# Fitting a nanobody to ribosomal protein uL29

The nanobody studied here covers a mostly helical surface of uL29, a protein of the bacterial large ribosomal subunit. Two stretches near opposite ends of the target chain form this surface, mixing hydrophobic side chains with acidic residues and lysines. All structures and binding outcomes below are predicted, not measured.

Target: MKNYELREMDIAELKLQLQELNRTMFNLRYQKITNRLENNLRIRDVRREIARVNTIITEKTKSVERKA

Starting nanobody: EVQLVESGGGQVETGGSLRLSCQASGSDFYKLIMAWFRQRPGKEREFVATIIVVDGLTTYGSSVKGRFTISRDNAKSTVYLQMNSLKPEDTAVYYCYAKRGRSDSWGQGTQVTVSS

This is the structural model for those sequences.
């Protein structure tokens, strides 16, 4: 998902997205440990998406702090 | 549009405690980021504390950390600011703030006065 699409989401939607991504990461790590992971790039891609979502959550929180 | 009603302000002696309340209406409470700001006499408005309502994650301004606690009550659509160990420097008008997406709203403010 692109950053501009993430920025349009409510904070509650972003938190749900993060929860789903963390679940996906857990499953991918389990597949890797059991030698069932066919595409190791999936772990990198999901990690990057988690980072993007966390960045947007931080942006929204910081924008509130700077509202004064 | 979110409407905010503050209450709980008043006068208290140094070292005392007060609890401010801010009731939100007109939007789904869990979707809000809510915050408290204050404006001290002759100063610009400053950030006090924020809470992400959906999961309760909080952040505090450095001058109030350890003394103030922001919290929520989902059943009452209300956010609280518990203010402990109050100092004369905490004397200000305290404002409730809410953000949903790109929209924001302010309360009208409640006066807190801390006497020596």
């Amino acid at each position: 998902m692109k950053n501009y699409e993430l920025r349009e989401m409510d904070i509650a939607e972003l938190k749900l997205q993060l929860q789903e991504l963390n679940r996906t990461m857990f499953n991918l790590r389990y597949q890797k440990i059991t030698n069932r992971l066919e595409n190791n790039l999936r772990i990198r891609d999901v990690r990057r998406e988690i980072a993007r979502v966390n960045t947007i959550i931080t942006e929204k929180t910081k924008s509130v702090e700077r509202k004064a | 549009e979110v409407q905010l009603v503050e209450s709980g302000g008043g006068q208290v002696e140094t070292g005392g405690s007060l609890r401010l309340s801010c009731q939100a209406s007109g939007s789904d409470f869990y979707k809000l980021i809510m915050a408290w700001f204050r404006q001290r006499p002759g100063k610009e408005r400053e950030f006090v504390a924020t809470i992400i309502v959906v999961d309760g994650l909080t952040t505090y301004g450095s001058s109030v950390k350890g003394r103030f606690t922001i919290s929520r009550d989902n059943a009452k659509s209300t956010v609280y600011l518990q203010m402990n160990s109050l100092k004369p420097e905490d004397t200000a008008v305290y404002y409730c703030y809410a953000k949903r997406g790109r929209s924001d709203s302010w309360g009208q403010g409640t006066q807190v006065t801390v006497s020596s």

Numbering is sequential along each chain, with no antibody scheme. Edits are always in the binder, and each mutant is compared with the baseline, the best design so far.

## Mutant 1

There is reason to expect that I52->T/V54->F/D104->Y makes binding much weaker. In the baseline, binder I52 and V54 together cover target I11, A12 and K15, while binder D104 forms a salt bridge with target K67. The edits remove that charge pair and reshape the hydrophobic patch, but the mutant cannot be placed reliably, leaving the cause uncertain.

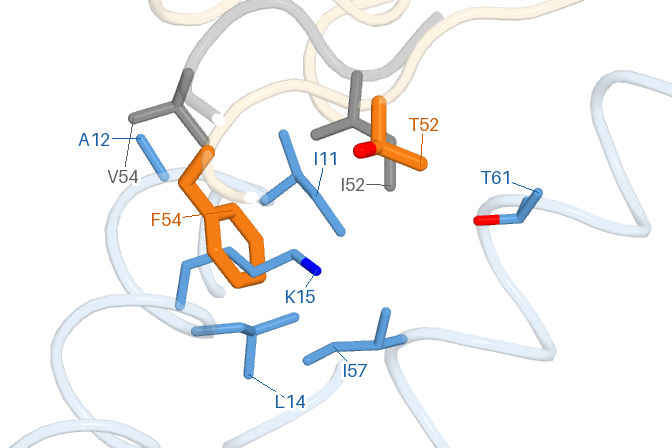
I52->T/V54->F overlaid on the baseline pose near target I11, A12 and K15, with old side chains gray, new ones orange and target residues blue. Throughout, dashed lines are the polar contacts of just the one model drawn; the text follows the consensus of the predictions, so the two can differ.

## Mutant 2

For D55->S/Y97->T/R102->S, the computed verdict is destabilizing for binding. Binder D55 and R102 normally pair with target K15 and E8, and binder Y97 lies against target V64 and K67. Short, neutral replacements probably cannot do these jobs, though no dependable pose emerges.

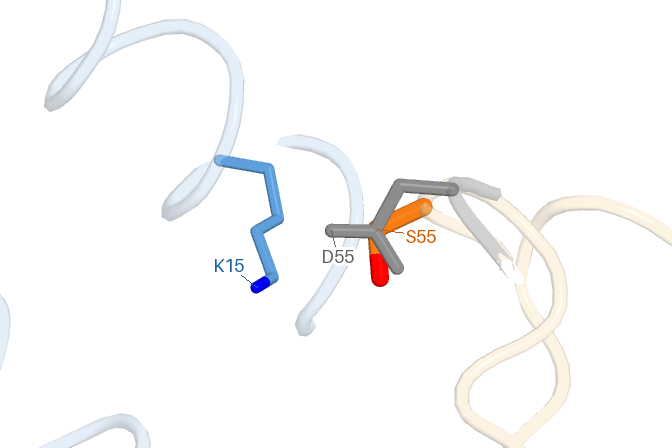
D55->S overlaid on the baseline pose beside target K15.

## Mutant 3

With I52->L/Y97->F/R100->K, predicted binding is about unchanged. Binder L52 keeps target I11 but loses K15, and binder F97 preserves the ring's contacts. Position 100 gives up its salt bridge to target D10, while binder K31 gains one, perhaps compensating.

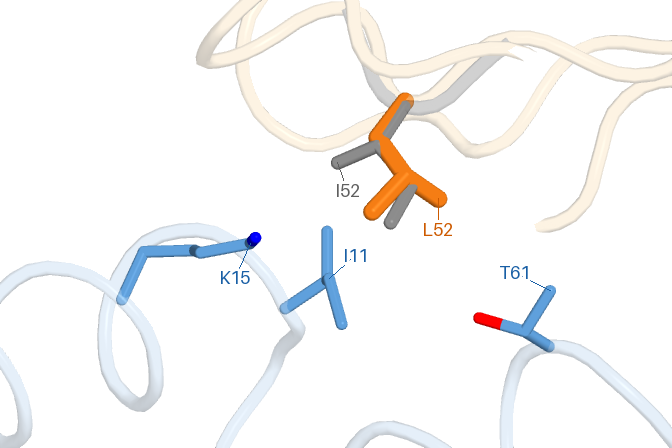
I52->L beside target I11, K15 and T61.

## Mutant 4

The predicted call on K31->R/G101->H is that it enhances binding. Both original residues only graze the target. Binder R31 now forms salt bridges with target D10 and E13 and rests on A12. Binder H101 lies against target E8 and D10, hydrogen bonding to the E8 backbone. Both side chains offer donors suited to this acidic patch, and either could drive the gain. This becomes the baseline.

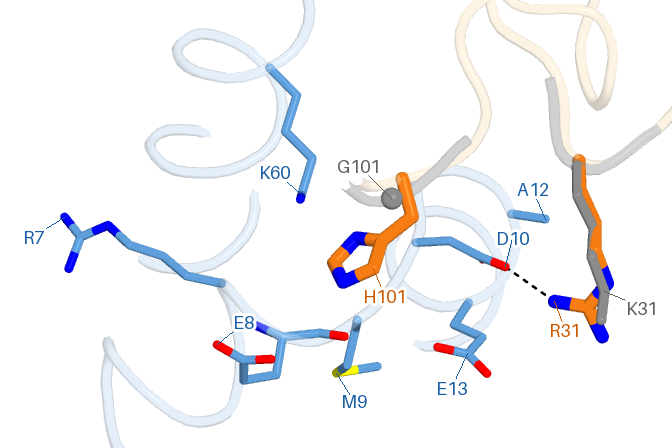
K31->R/G101->H among target E8, D10, A12 and E13.

## Mutant 5

Modelled engagement of the target by Y30->M/A35->G/T50->I wanes. Binder I50 gains packing against target V64, but binder M30 only brushes target A12, and glycine loses a faint contact. Target A68 trades binder F37 for R45, and binder K99 nears the like-charged target K67. No single edit can be blamed.

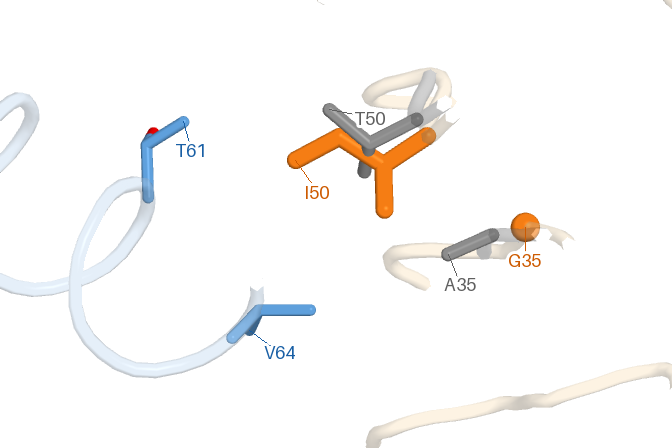
A35->G/T50->I near target T61 and V64.

## Mutant 6

After T50->S/Y97->T, the binder is expected to lose affinity. Neither new residue holds a lasting contact, and binder K99 again approaches target K67. Losing the ring over target V64 and K67 is the likeliest cost, despite added packing from binder R45 and D104.

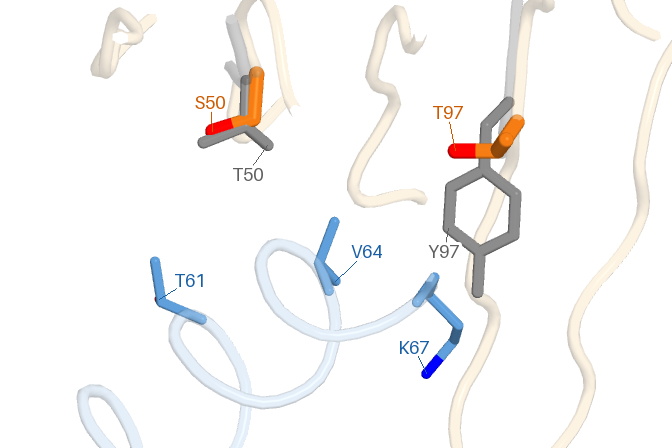
T50->S/Y97->T near target T61, V64 and K67.

## Mutant 7

I33->Y/Y97->D/R102->H can be expected to make binding much weaker. Binder I33 normally nestles among target I11, K60 and V64, where tyrosine may fit poorly. The ring at 97 and the arginine paired with target E8 also go. Without a trustworthy pose, these explanations remain tentative.

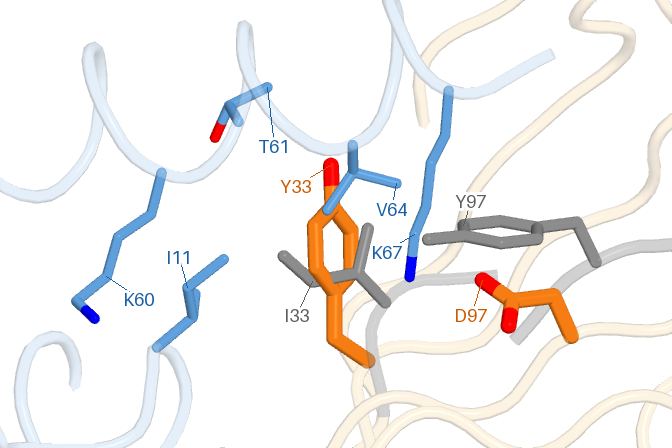
I33->Y/Y97->D with target I11, K60, V64 and K67.

## Mutant 8

The computed verdict on V54->W is stabilizing for binding. Valine contacts target A12 and K15; tryptophan keeps both and reaches L16. Its broad ring plausibly buries more of the helix's nonpolar surface. The edit joins the baseline.

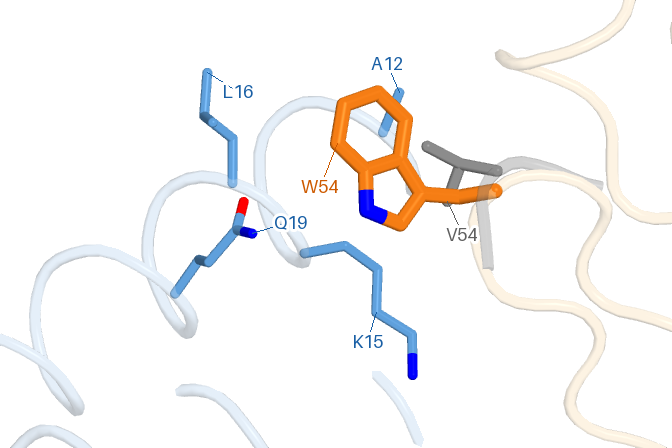
V54->W against target A12, K15, L16 and Q19.

## Mutant 9

With Y30->I/I33->W, predicted binding weakens. Binder position 30 loses target A12, while binder W33 keeps isoleucine's partners and adds target T61. Extra contact is no guarantee of improvement: the lost tyrosine, crowding at 33, or both may outweigh it.

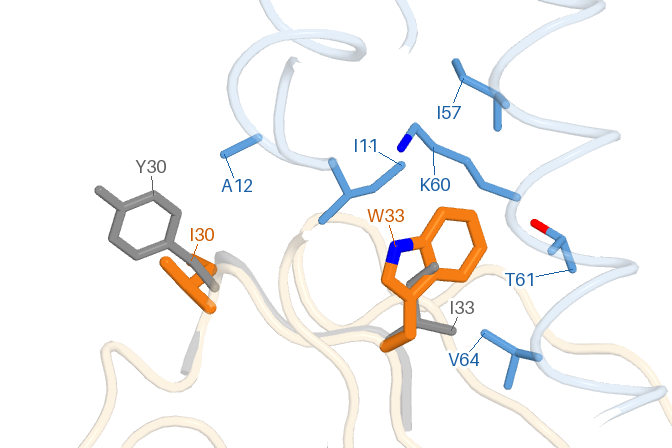
Y30->I/I33->W near target I11, A12, K60, T61 and V64.

## Mutant 10

Y97->F is predicted to do essentially nothing to binding. Phenylalanine covers target V64 and K67 as tyrosine does, although binder K99 moves close to that lysine. The ring appears to matter more than its hydroxyl. The baseline keeps Y97.

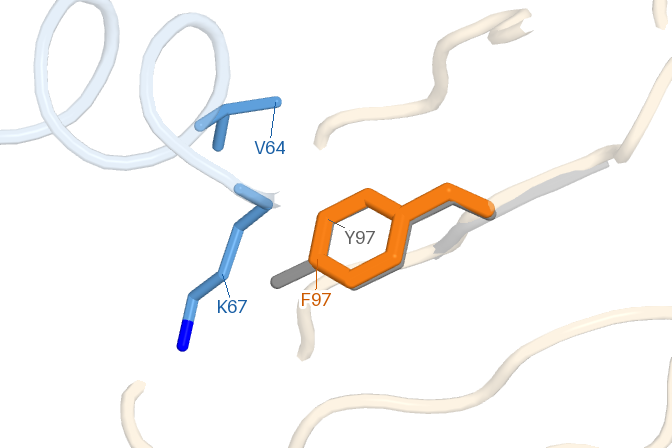
Y97->F against target V64 and K67.

## Mutant 11

Modelled engagement by R100->I/H101->F/D104->K falls sharply. The edits remove the groups that form salt bridges with target D10 and K67 and a hydrogen bond with the E8 backbone. Binder K104 might also repel target K67, but the mutant has no reliable placement to confirm this.

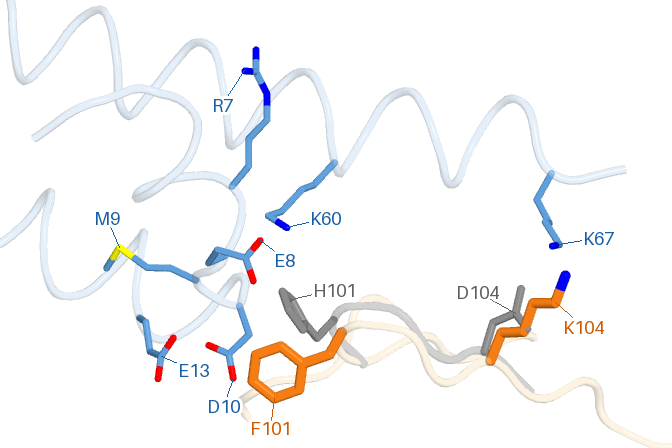
H101->F/D104->K overlaid on the baseline pose near target E8, D10 and K67.

## Mutant 12

After R31->K/L32->I, expect a loss in affinity. Binder K31 still pairs with target D10 but no longer rests on A12, and binder R100 loses its own bridge to that aspartate. Position 32 skims target I11 either way. Arginine may support this network better, though the edits are not separated.

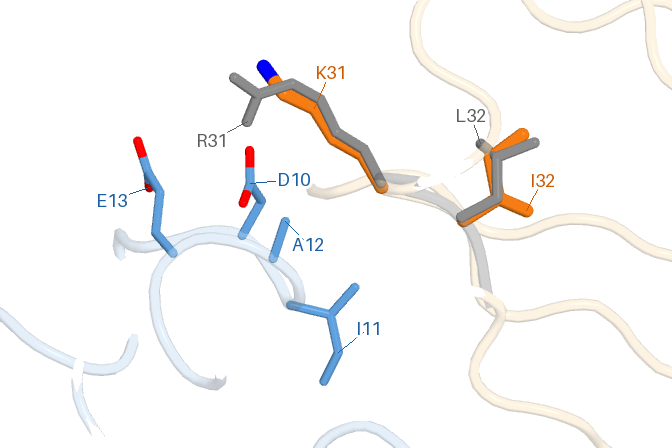
R31->K/L32->I near target D10, I11, A12 and E13.

## Mutant 13

There is reason to expect that W54->V/H101->A leaves binding about as strong as before. Binder V54 touches only target A12. Binder A101 loses target E8 but retains D10 and makes a backbone hydrogen bond to K60, while binder R31 and R102 gain packing. These adjustments may offset the losses, so neither large ring looks indispensable. The baseline retains W54 and H101.

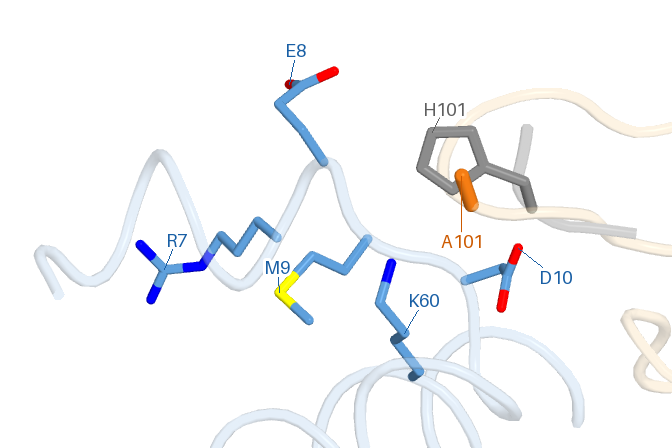
H101->A near target E8, D10 and K60.

## Mutant 14

For D28->E/L57->V/K99->E, the computed verdict is stabilizing for binding. Position 28 stays off the target, and 57 still grazes target K15. Binder K99 had rested on target V64, whereas E99 only skims that valine and target K67; binder I33 also loses target K60. Packing therefore does not explain the gain. A negative charge near target K67 may help, although no steady salt bridge appears. All three edits enter the baseline.

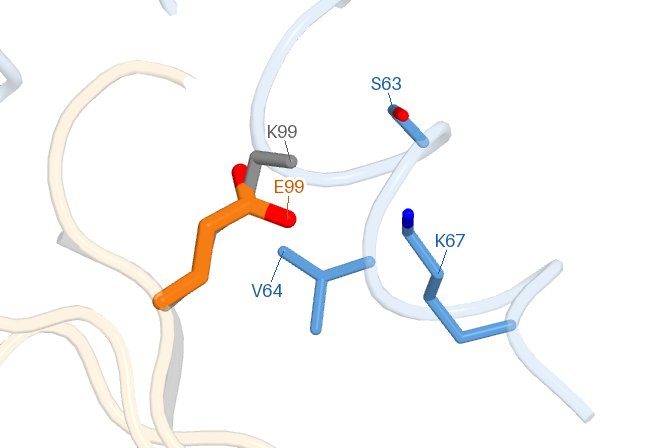
K99->E near target S63, V64 and K67.

## Mutant 15

With L32->I/T50->R/I52->V, predicted binding is greatly weakened. Where threonine made only glancing contact, binder R50 presses on target T61 and V64, hydrogen bonds to the T61 backbone and pairs with E65. Binder E99 also pairs with target K67. However, binder V52 loses target K15, binder I32 leaves target I11, and binder T59 loses a hydrogen bond to target E65. These contacts do not readily explain so large a drop.

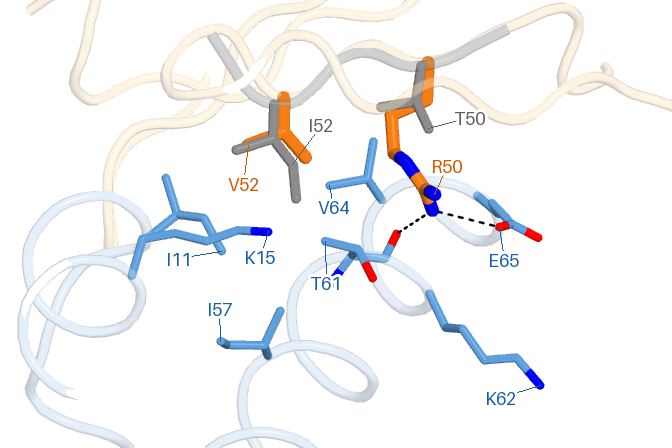
T50->R/I52->V among target I11, K15, T61, V64 and E65.

## Mutant 16

The predicted call on Y97->Q/R100->L is that it reduces binding. Glutamine scarcely reaches target V64 and K67, leucine cannot pair with target D10, and binder T59 again loses its hydrogen bond. New contacts from binder E99 and D104 to target K67 apparently fail to compensate.

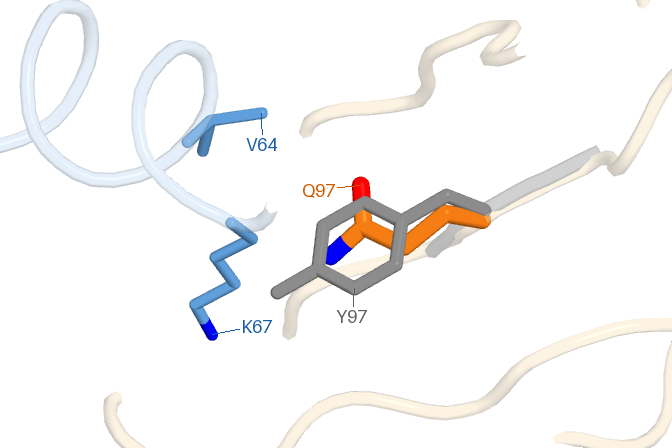
Y97->Q beside target V64 and K67.

## Mutant 17

Modelled engagement by I33->R drops steeply. Isoleucine sits against target I11 and V64, and the mutant finds no convincing pose. A long, charged side chain probably suits this hydrophobic spot poorly, since burying a charge is costly.

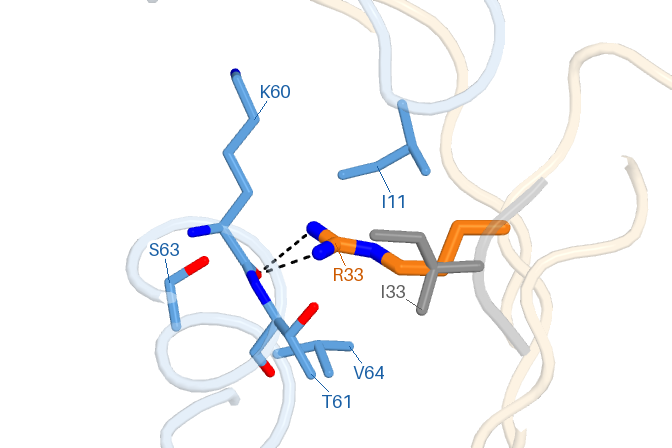
I33->R near target I11, K60 and V64.

## The resulting design

The best design overall is mutant 14: EVQLVESGGGQVETGGSLRLSCQASGSEFYRLIMAWFRQRPGKEREFVATIIVWDGVTTYGSSVKGRFTISRDNAKSTVYLQMNSLKPEDTAVYYCYAERHRSDSWGQGTQVTVSS

It carries D28->E/K31->R/V54->W/L57->V/K99->E/G101->H and is predicted to bind far better than the starting nanobody, with moderate confidence in the modelled interface.

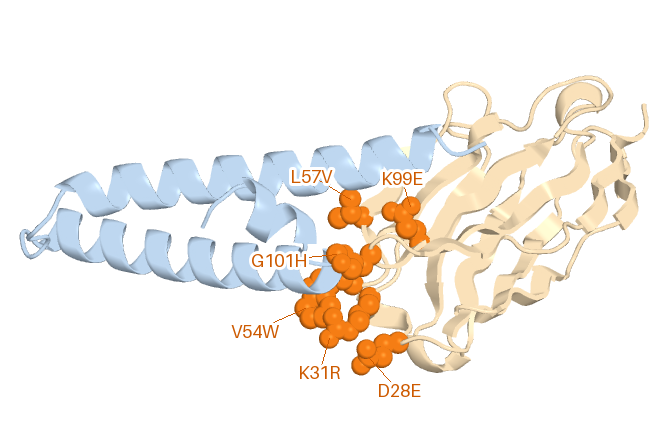
The final complex, with the target pale blue, the binder pale orange and the changed side chains as orange spheres.

## What this target wants

The predictions favor a hydrophobic center ringed by complementary charges. Binder I33 and I52 cover target I11, and an aromatic ring at binder 97, tyrosine or phenylalanine, covers target V64 and K67. Tryptophan at binder 54 usefully extends the packing to target L16.

Around that center, the target's acidic E8, D10 and E13 favor binder arginines at 31, 100 and 102, accompanied by a more replaceable H101. Target K15 and K67 pair with binder D55 and D104, and an acidic residue at binder 99 may help. Much of this evidence comes from combined edits, so individual contributions remain uncertain.

The predictions most directly disfavor arginine at binder 33. They also lean against combinations that enlarge that position, remove the ring at 30 or 97, replace T50, or strip away salt bridges without compensation.